Substitutions in a nanobody against (4S)-4-hydroxy-5-phosphonooxypentane-2,3-dione isomerase

The target was (4S)-4-hydroxy-5-phosphonooxypentane-2,3-dione isomerase from Pseudomonadota.

Target sequence: MFAVVVTFEIEQERMEEFLPAMQANARQSLAQEPGCHQFDVCTDPSRPAEVFLYELYSDAAAFAEHLDSAHFKTFDRVVAPMIRAKTVSTYSKVVQ

Starting nanobody, numbered sequentially along the chain: EVQLVESGGGVVQPGGSLRLSCAASGFSLNSLLLYWYRQAAGIERELIASISRSGSTDYVDSVKGRFTISRDNSENTMYLQMNSLRAEDTGLYYCATFRPLGGRQILVWGQGTLVTVSS

Structure prediction before any mutation:
Amino acid sequence: MFAVVVTFEIEQERMEEFLPAMQANARQSLAQEPGCHQFDVCTDPSRPAEVFLYELYSDAAAFAEHLDSAHFKTFDRVVAPMIRAKTVSTYSKVVQ
Amino acid sequence: EVQLVESGGGVVQPGGSLRLSCAASGFSLNSLLLYWYRQAAGIERELIASISRSGSTDYVDSVKGRFTISRDNSENTMYLQMNSLRAEDTGLYYCATFRPLGGRQILVWGQGTLVTVSS
Repeated sequence: MFAVVVTFEIEQERMEEFLPAMQANARQSLAQEPGCHQFDVCTDPSRPAEVFLYELYSDAAAFAEHLDSAHFKTFDRVVAPMIRAKTVSTYSKVVQ
Repeated sequence: EVQLVESGGGVVQPGGSLRLSCAASGFSLNSLLLYWYRQAAGIERELIASISRSGSTDYVDSVKGRFTISRDNSENTMYLQMNSLRAEDTGLYYCATFRPLGGRQILVWGQGTLVTVSS
């Protein structure tokens, strides 16, 4: 398993647009990518501009396929201007 | 001083051409995914083109075949060649990227360059 951890800081006024787009990307990834096994979209009311992702893929190549997918590219084009900042970390060892 | 600066906008007749430039200072464009957006009066900015670090490009349908995004890492600049311009192409054109800063990726916008297509 290959884990991808993302934290977004979203423009506050754009959160209502961002979340539906992110949720659709997560659903399409799980439905259309055999190598995508988990895609959690997390929020907390105490941090209203933050979105946290936990993603699991078969391996790094499966994550590369996700980044090349049409649904990811469409998502990225729509949401990029809504993101103030992001942090991306990857983990090649996952114990469940 | 981190900046993206667009240039090359102007007034052009329908069917004409313009070449936009986006120069970065204070950071390198190398290895970054780069974007061109445009904004017509009264609407939100729309992404029109992107180019990856490897040179792979992507365009919205309304500009495919007419616009070409490119990058020159040695000049720390990206370009948008706009051909067969139409009145609908009128607007402010922005470049953008996520620049690295520490462990984060921060969105940076240029100031915009105006393109007016009129007969």

All structures and binding outcomes described here were computed, and none was measured in an assay.

The first design changed the binder's tyrosine 35 to methionine, phenylalanine 98 to leucine and isoleucine 106 to glutamine. Relative to the starting nanobody, predicted affinity was greatly lowered, so the start remained the parent, the best design so far. Tyr35 in CDR1 had hydrogen-bonded to target Asp76 and rested on Ala80. In CDR3, Phe98 had lain against target Ala80, Ile83 and Lys86, and Ile106 against Ala85. The variant could not be placed reliably. Losing two interface rings was a plausible cause, though no one substitution could be blamed.

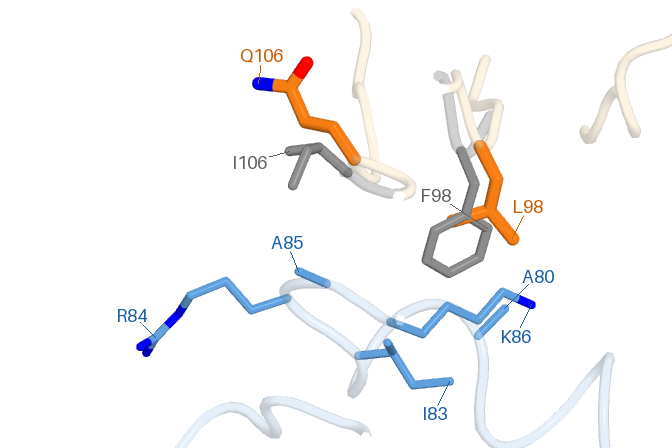
Phenylalanine 98 to leucine and isoleucine 106 to glutamine, laid onto the parent's pose, with old side chains gray, new ones orange, and target Ala80, Ile83, Ala85 and Lys86 blue. These views use one predicted model apiece and draw its polar contacts as dashes; the text counts only contacts that most of the models share.

As a result of changing leucine 33 to tyrosine, leucine 101 to serine and leucine 107 to asparagine, predicted affinity increased. Leu107 in CDR3 had made a backbone-to-backbone hydrogen bond with target Arg84. Asn107 kept it, packed against that arginine and added hydrogen bonds to the backbone of target Ala80 and Ile83, although binder Phe98 lost its contact with Ala80. Neither Tyr33 nor Ser101 touched the target consistently. An amide suits exposed backbone groups, making Asn107 the likeliest contributor, but it was not introduced alone. This design became the parent.

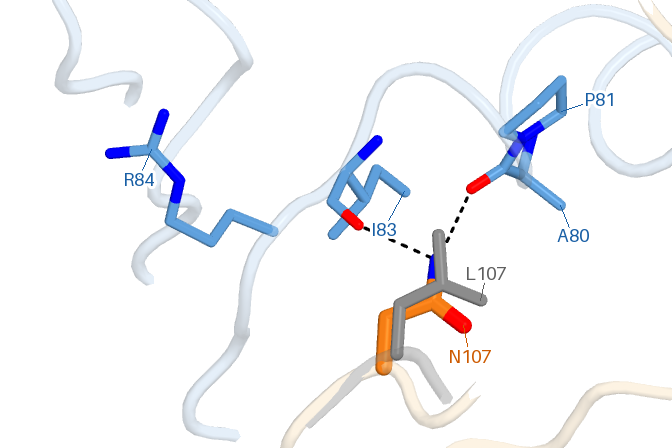
Leucine 107 to asparagine, with target Ala80, Pro81, Ile83 and Arg84.

After serine 101 went back to leucine, glycine 102 to arginine and asparagine 107 to threonine, the binder was predicted to hold the target far more loosely than the parent did. No dependable pose emerged. Binder positions 101 and 102 had made no stable contact, so the obvious casualty would have been the bonds from Asn107 to the target backbone. Replacing a glycine could also have restricted the shape of CDR3.

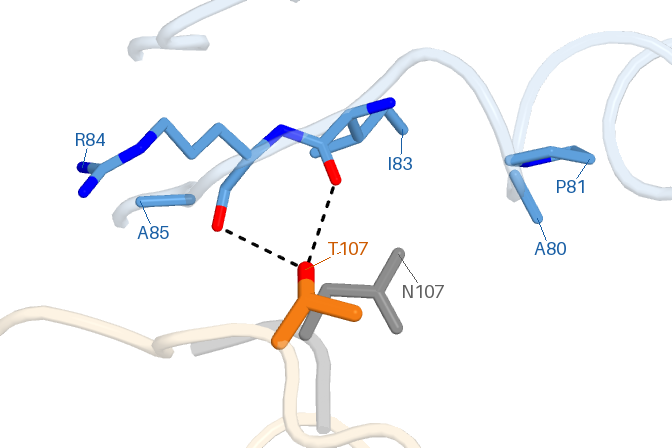
Asparagine 107 to threonine, with target Ala80, Pro81, Ile83, Arg84 and Ala85.

The takeaway for asparagine 107 to lysine was that predicted binding deteriorated. Lys107 made the same kinds of contact as the asparagine, bonding to the backbone of target Ala80, Ile83 and Arg84 and lying against Arg84, so the contacts did not explain the loss. A long, flexible cation may have been costly to hold beside a target arginine. The parent kept Asn107.

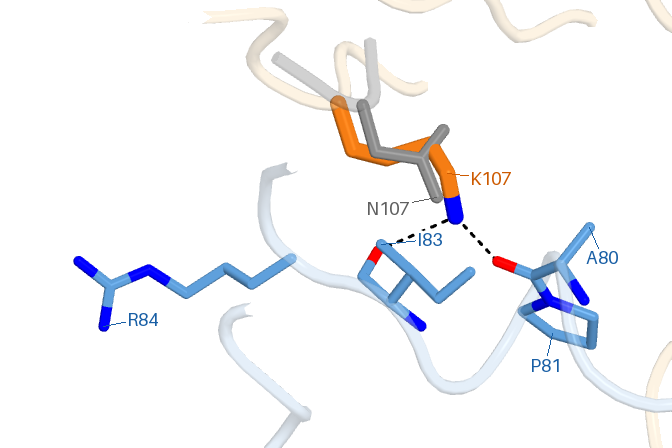
Asparagine 107 to lysine, with target Ala80, Pro81, Ile83 and Arg84.

The tyrosine 33 to phenylalanine variant was predicted to engage the target about as strongly as the parent did. Tyr33 had lacked a consistent partner, whereas Phe33 packed against target Phe72. Binder Tyr35 gained contact with target Ala80, binder Ser56 bonded to target Lys73, and a close approach of like charges between binder Glu44 and target Glu17 disappeared. These apparently useful changes brought no clear gain, and the substitution was not kept.

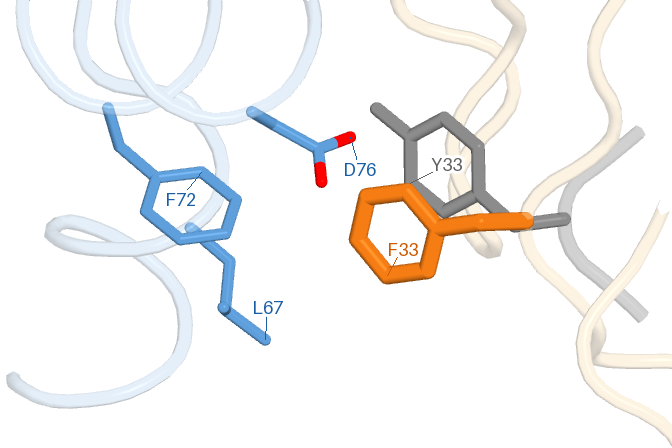
Tyrosine 33 to phenylalanine, with target Leu67, Phe72 and Asp76.

The next design combined aspartate 58 to threonine, arginine 104 to tyrosine and glutamine 105 to valine. Relative to the parent, computed affinity was sharply lowered. Two salt bridges had depended on these side chains, binder Asp58 with target Arg77 and binder Arg104 with target Glu9, while Gln105 had paired its backbone with that of target Lys86. The new pose was too uncertain to read, but removing both charges probably mattered.

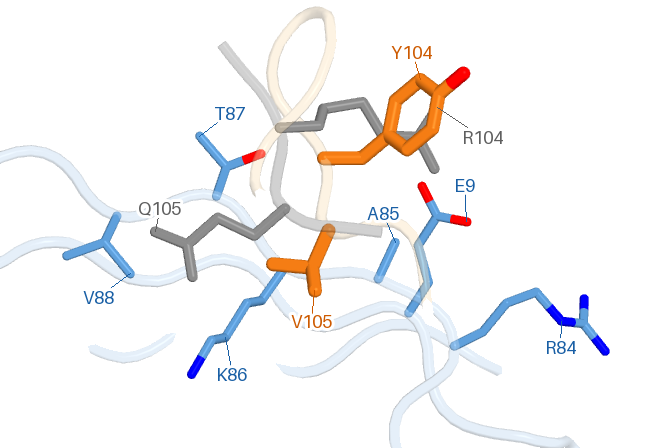
Glutamine 105 to valine and arginine 104 to tyrosine, laid onto the parent's pose, with target Glu9 and Arg84 through Val88.

With tyrosine 59 changed to tryptophan, phenylalanine 98 to tyrosine and arginine 104 to histidine, predicted affinity decreased steeply. In the parent, Tyr59 had only grazed target Arg77, Phe98 had rested on Ile83 and Lys86, and Arg104 had paired with Glu9. Histidine, shorter and mostly neutral, was unlikely to sustain that salt bridge. Without a trustworthy model of the complex, the part played by the two enlarged aromatics remained unclear.

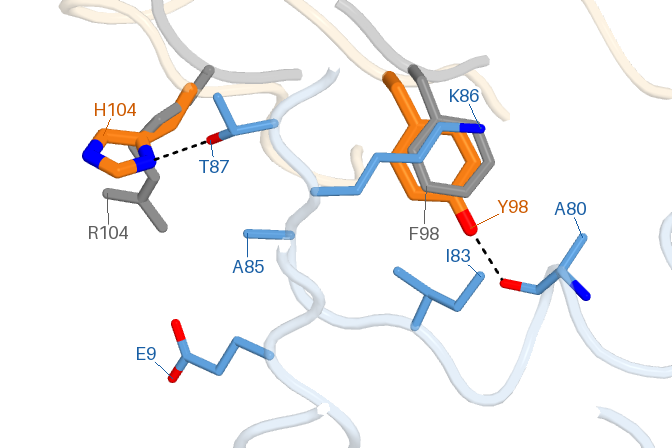
Phenylalanine 98 to tyrosine and arginine 104 to histidine, with target Glu9, Ala80, Ile83 and Lys86.

After substitution of glutamine 105 to methionine and isoleucine 106 to glutamate, the modelled binder held on more loosely than the parent. Met105 preserved the backbone bond and packing with target Lys86, and Glu106 brushed target Arg84 and Ala85 as lightly as the isoleucine had. The contacts therefore offered no explanation. Possibly the glutamate gave up some solvation without earning a salt bridge.

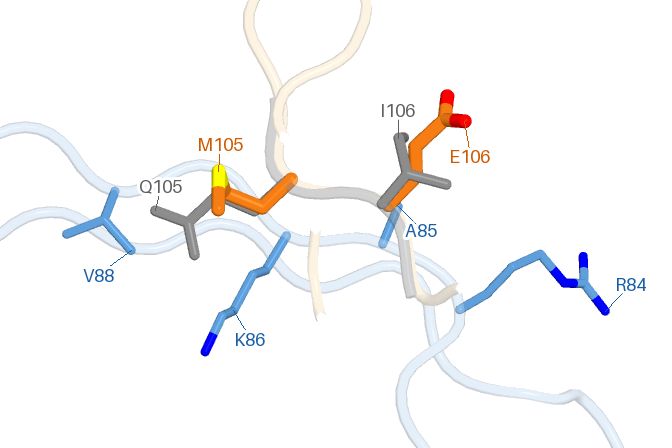
Glutamine 105 to methionine and isoleucine 106 to glutamate, with target Arg84, Ala85, Lys86 and Val88.

For serine 56 to tryptophan, aspartate 58 to glutamine and asparagine 107 to phenylalanine, the upshot was that predicted binding deteriorated badly. Ser56 had no regular partner in the parent, but Asp58 had paired with target Arg77 and Asn107 had bonded to the backbone of target Ala80 and Ile83. Glutamine lacks the charge and a phenyl ring lacks the hydrogen-bonding groups, which may be why no convincing pose was found.

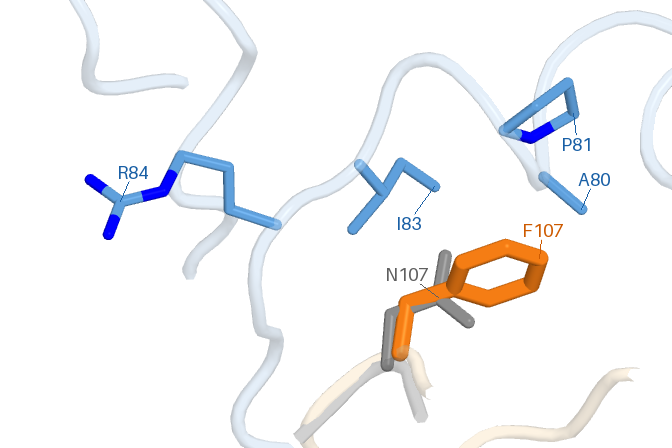
Asparagine 107 to phenylalanine, with target Ala80, Pro81, Ile83 and Arg84.

The arginine 99 to alanine variant was predicted to engage the target more strongly than the parent did. Neither side chain at this CDR3 position made a lasting target contact, although binder Tyr35 gained packing against target Ala80. The benefit was presumably indirect: trimming a bulky, charged residue next to binder Phe98 may have let the loop settle better. Ala99 was carried forward in the new parent.

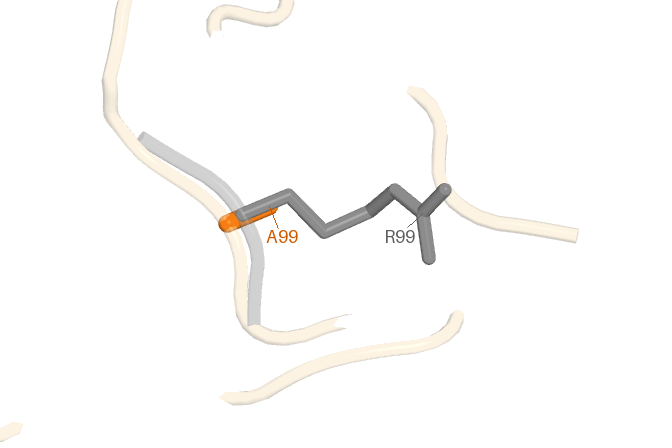
Arginine 99 to alanine, with no target residue near enough to be drawn.

Then came arginine 104 to glutamate. Relative to the new parent, predicted affinity was greatly lowered. The salt bridge to target Glu9 vanished, and Glu104 only skimmed target Ala85, Lys86 and Thr87. As a single substitution, this tied the loss to position 104 and suggested that the target's carboxylate needed a positive partner there.

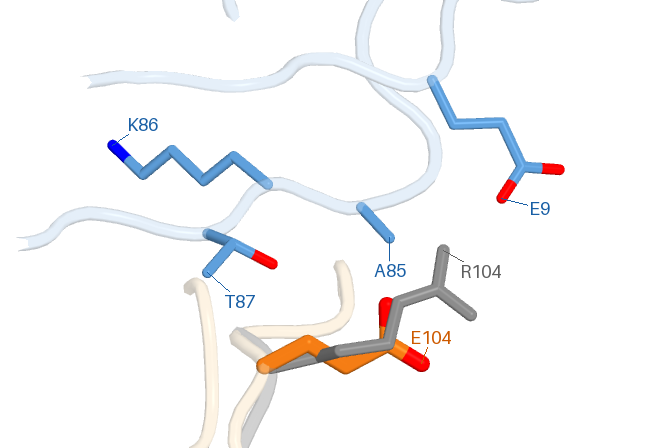
Arginine 104 to glutamate, with target Glu9, Ala85, Lys86 and Thr87.

As a result of changing tyrosine 59 to glutamate and arginine 104 to aspartate, computed affinity decreased by a wide margin. Glu59, like the tyrosine, made only glancing contact with target Arg77, despite its complementary charge. Asp104 lost the bridge to target Glu9 and scarcely reached Lys86 and Thr87, consistent with an acid being poorly suited to this position.

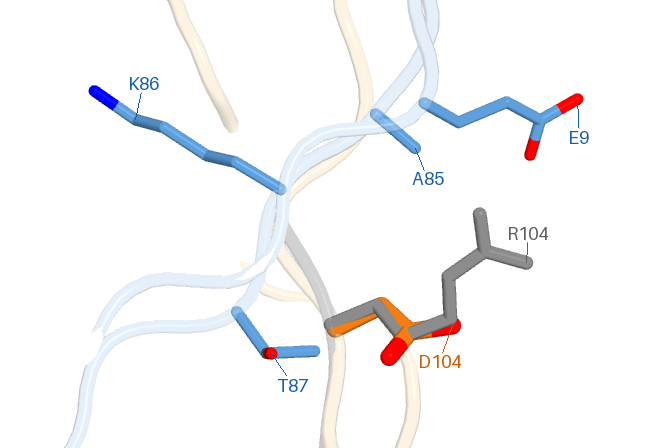
Arginine 104 to aspartate, with target Glu9, Ala85, Lys86 and Thr87.

After tyrosine 33 was changed to phenylalanine and serine 52 to threonine, the binder was predicted to hold the target far more tightly than the parent did. In this parent's model, Tyr33 had bonded to the backbone of target Leu67 and leaned on Phe72. Phe33 packed against both, a good match of nonpolar surfaces. In CDR2, Ser52 had hardly reached target Asp68, whereas Thr52 hydrogen-bonded to it and packed against Lys73. Threonine's branch may have helped to orient the hydroxyl. Phe33 alone had been neutral, which pointed to Thr52 or the combination, though that comparison predated Ala99. Both substitutions passed into the new parent.

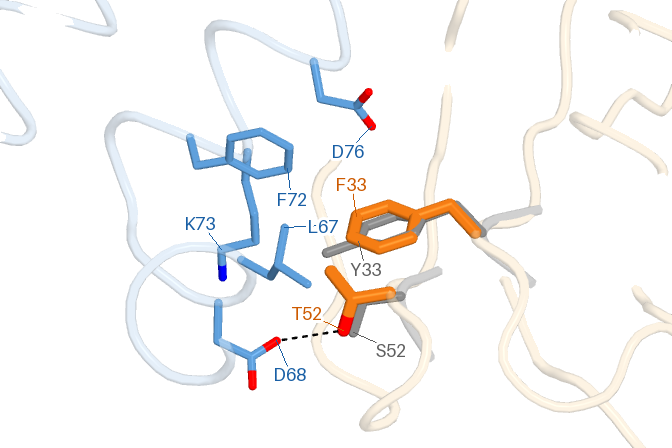
Tyrosine 33 to phenylalanine and serine 52 to threonine, with target Leu67, Asp68, Phe72, Lys73 and Asp76.

The takeaway for phenylalanine 98 to tyrosine alone was that predicted binding deteriorated. The ring still lay against target Ala80, Ile83 and Lys86, and Tyr98 added a hydrogen bond to the Ala80 backbone. However, binder Asn107 lost its own bond to that backbone, and binder Val60 lost contact with target Arg77. The new hydroxyl seemed to compete for a partner that was already satisfied.

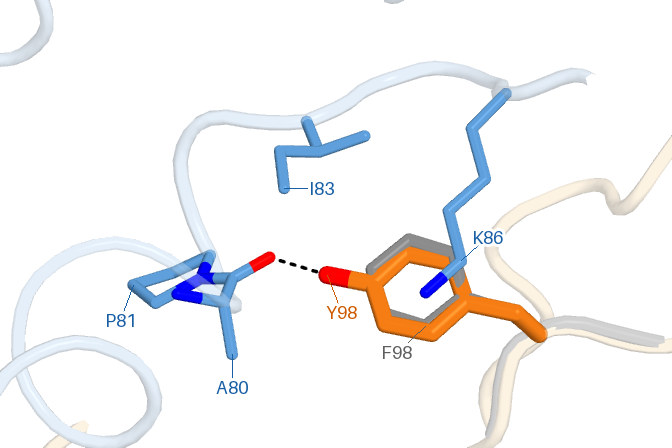
Phenylalanine 98 to tyrosine, with target Ala80, Pro81, Ile83 and Lys86.

The variant combining threonine 57 to tryptophan, aspartate 58 to threonine and glutamine 105 to tryptophan was predicted to engage the target much less strongly than the parent did. Thr57 had only brushed target Lys73, but Asp58 had packed against that lysine and bridged to Arg77, and Gln105 had lain along target Lys86. The variant had no reliable pose. The missing charge, the bulk of two indoles, or both could have been responsible.

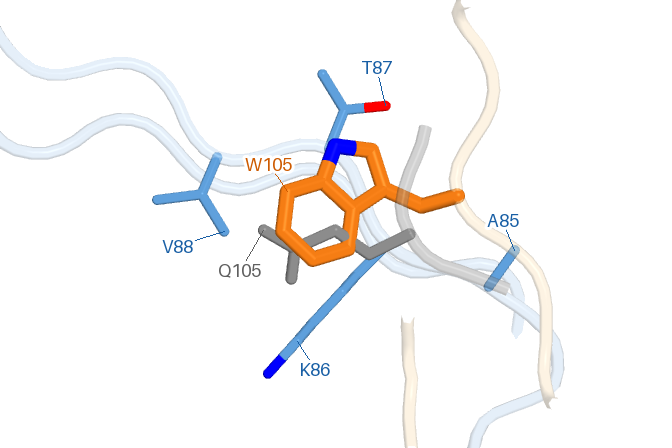
Glutamine 105 to tryptophan, laid onto the parent's pose, with target Ala85, Lys86, Thr87 and Val88.

Another design returned phenylalanine 33 to tyrosine and changed arginine 53 to glutamate. Relative to the parent, expected affinity was lowered. Tyr33 gave up the packing against target Phe72 and only grazed Leu67, while Glu53 lost the arginine's faint contacts with target Phe63 and Leu67. Binder Thr52 and Ser54 both lost their bonds to target Asp68, and Thr52 came away from Lys73. A new acid near Asp68 might have displaced CDR2, but the two substitutions were not separated.

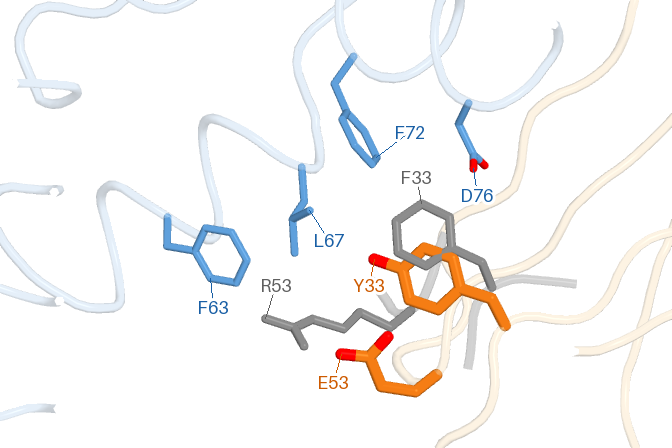
Phenylalanine 33 to tyrosine and arginine 53 to glutamate, with target Phe63, Leu67, Phe72 and Asp76.

With threonine 52 changed to asparagine and glutamine 105 to aspartate, predicted affinity roughly held. Asn52 kept the hydrogen bond to target Asp68 without the packing against Lys73, and binder Val60 lost contact with target Arg77. Asp105 retained both packing and backbone pairing with target Lys86. Unless opposing effects cancelled, the preserved hydrogen bonds mattered more than which residues supplied them. The parent was unchanged.

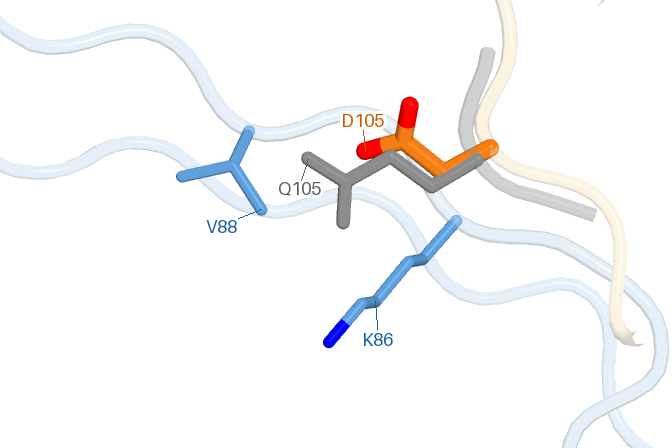
Glutamine 105 to aspartate, with target Lys86 and Val88.

After the single substitution of arginine 104 to histidine, the modelled binder held on more loosely than the parent. His104 formed a hydrogen bond to target Thr87 in place of the salt bridge to Glu9. The penalty was milder than the acids had incurred in the previous parent, as might be expected if a mostly neutral residue lost the attraction without adding repulsion.

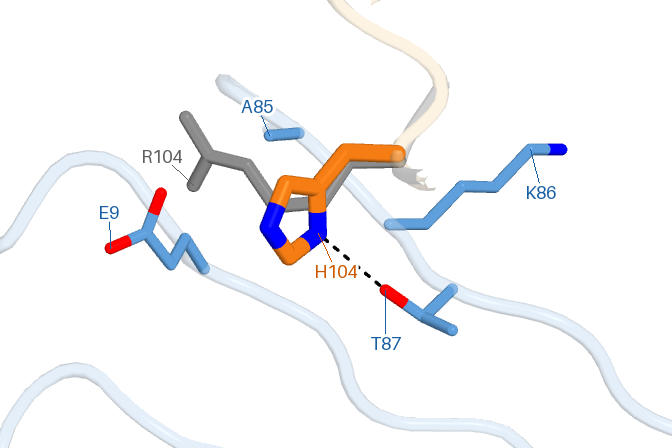
Arginine 104 to histidine, with target Glu9, Ala85, Lys86 and Thr87.

The best design overall carried leucine 33 to phenylalanine, serine 52 to threonine, arginine 99 to alanine, leucine 101 to serine and leucine 107 to asparagine. Its interface was modelled with confidence, and its predicted binding was far better than that of the start.

Its sequence: EVQLVESGGGVVQPGGSLRLSCAASGFSLNSLFLYWYRQAAGIERELIASITRSGSTDYVDSVKGRFTISRDNSENTMYLQMNSLRAEDTGLYYCATFAPSGGRQINVWGQGTLVTVSS

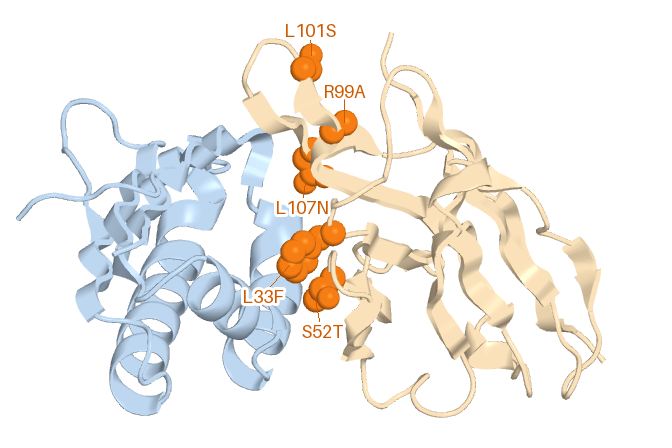
The whole final complex, with the target pale blue, the binder pale orange and side chains that differ from the start as orange spheres.

Along the target's strand, the predictions favored a CDR3 that paired its backbone at positions 105 and 107 with target Lys86 and Arg84. They preferred arginine at 104 for target Glu9, a compact amide at 107 for the backbone of target Ala80 and Ile83, and phenylalanine at 98 against target Ala80, Ile83 and Lys86. Alanine served better than arginine at 99, despite having no stable contact.

On the target's helical surface, they favored a nonpolar ring at binder position 33 against Leu67 and Phe72, together with a hydrogen-bond donor at 52, threonine or apparently asparagine, for Asp68. Binder Tyr35 bonded to target Asp76 and binder Asp58 bridged to target Arg77. Both looked worth keeping, although they were only replaced alongside other residues. Binder Ser54 and Ser56 added bonds to target Asp68 and Lys73, while the framework set Tyr37 against target Pro81, and Leu47 and Val60 against target Arg77.

The predictions argued against an acid or histidine at binder position 104, lysine at 107, an added hydroxyl at 98, and combinations that removed the charge at 58 or the rings at 35 and 98.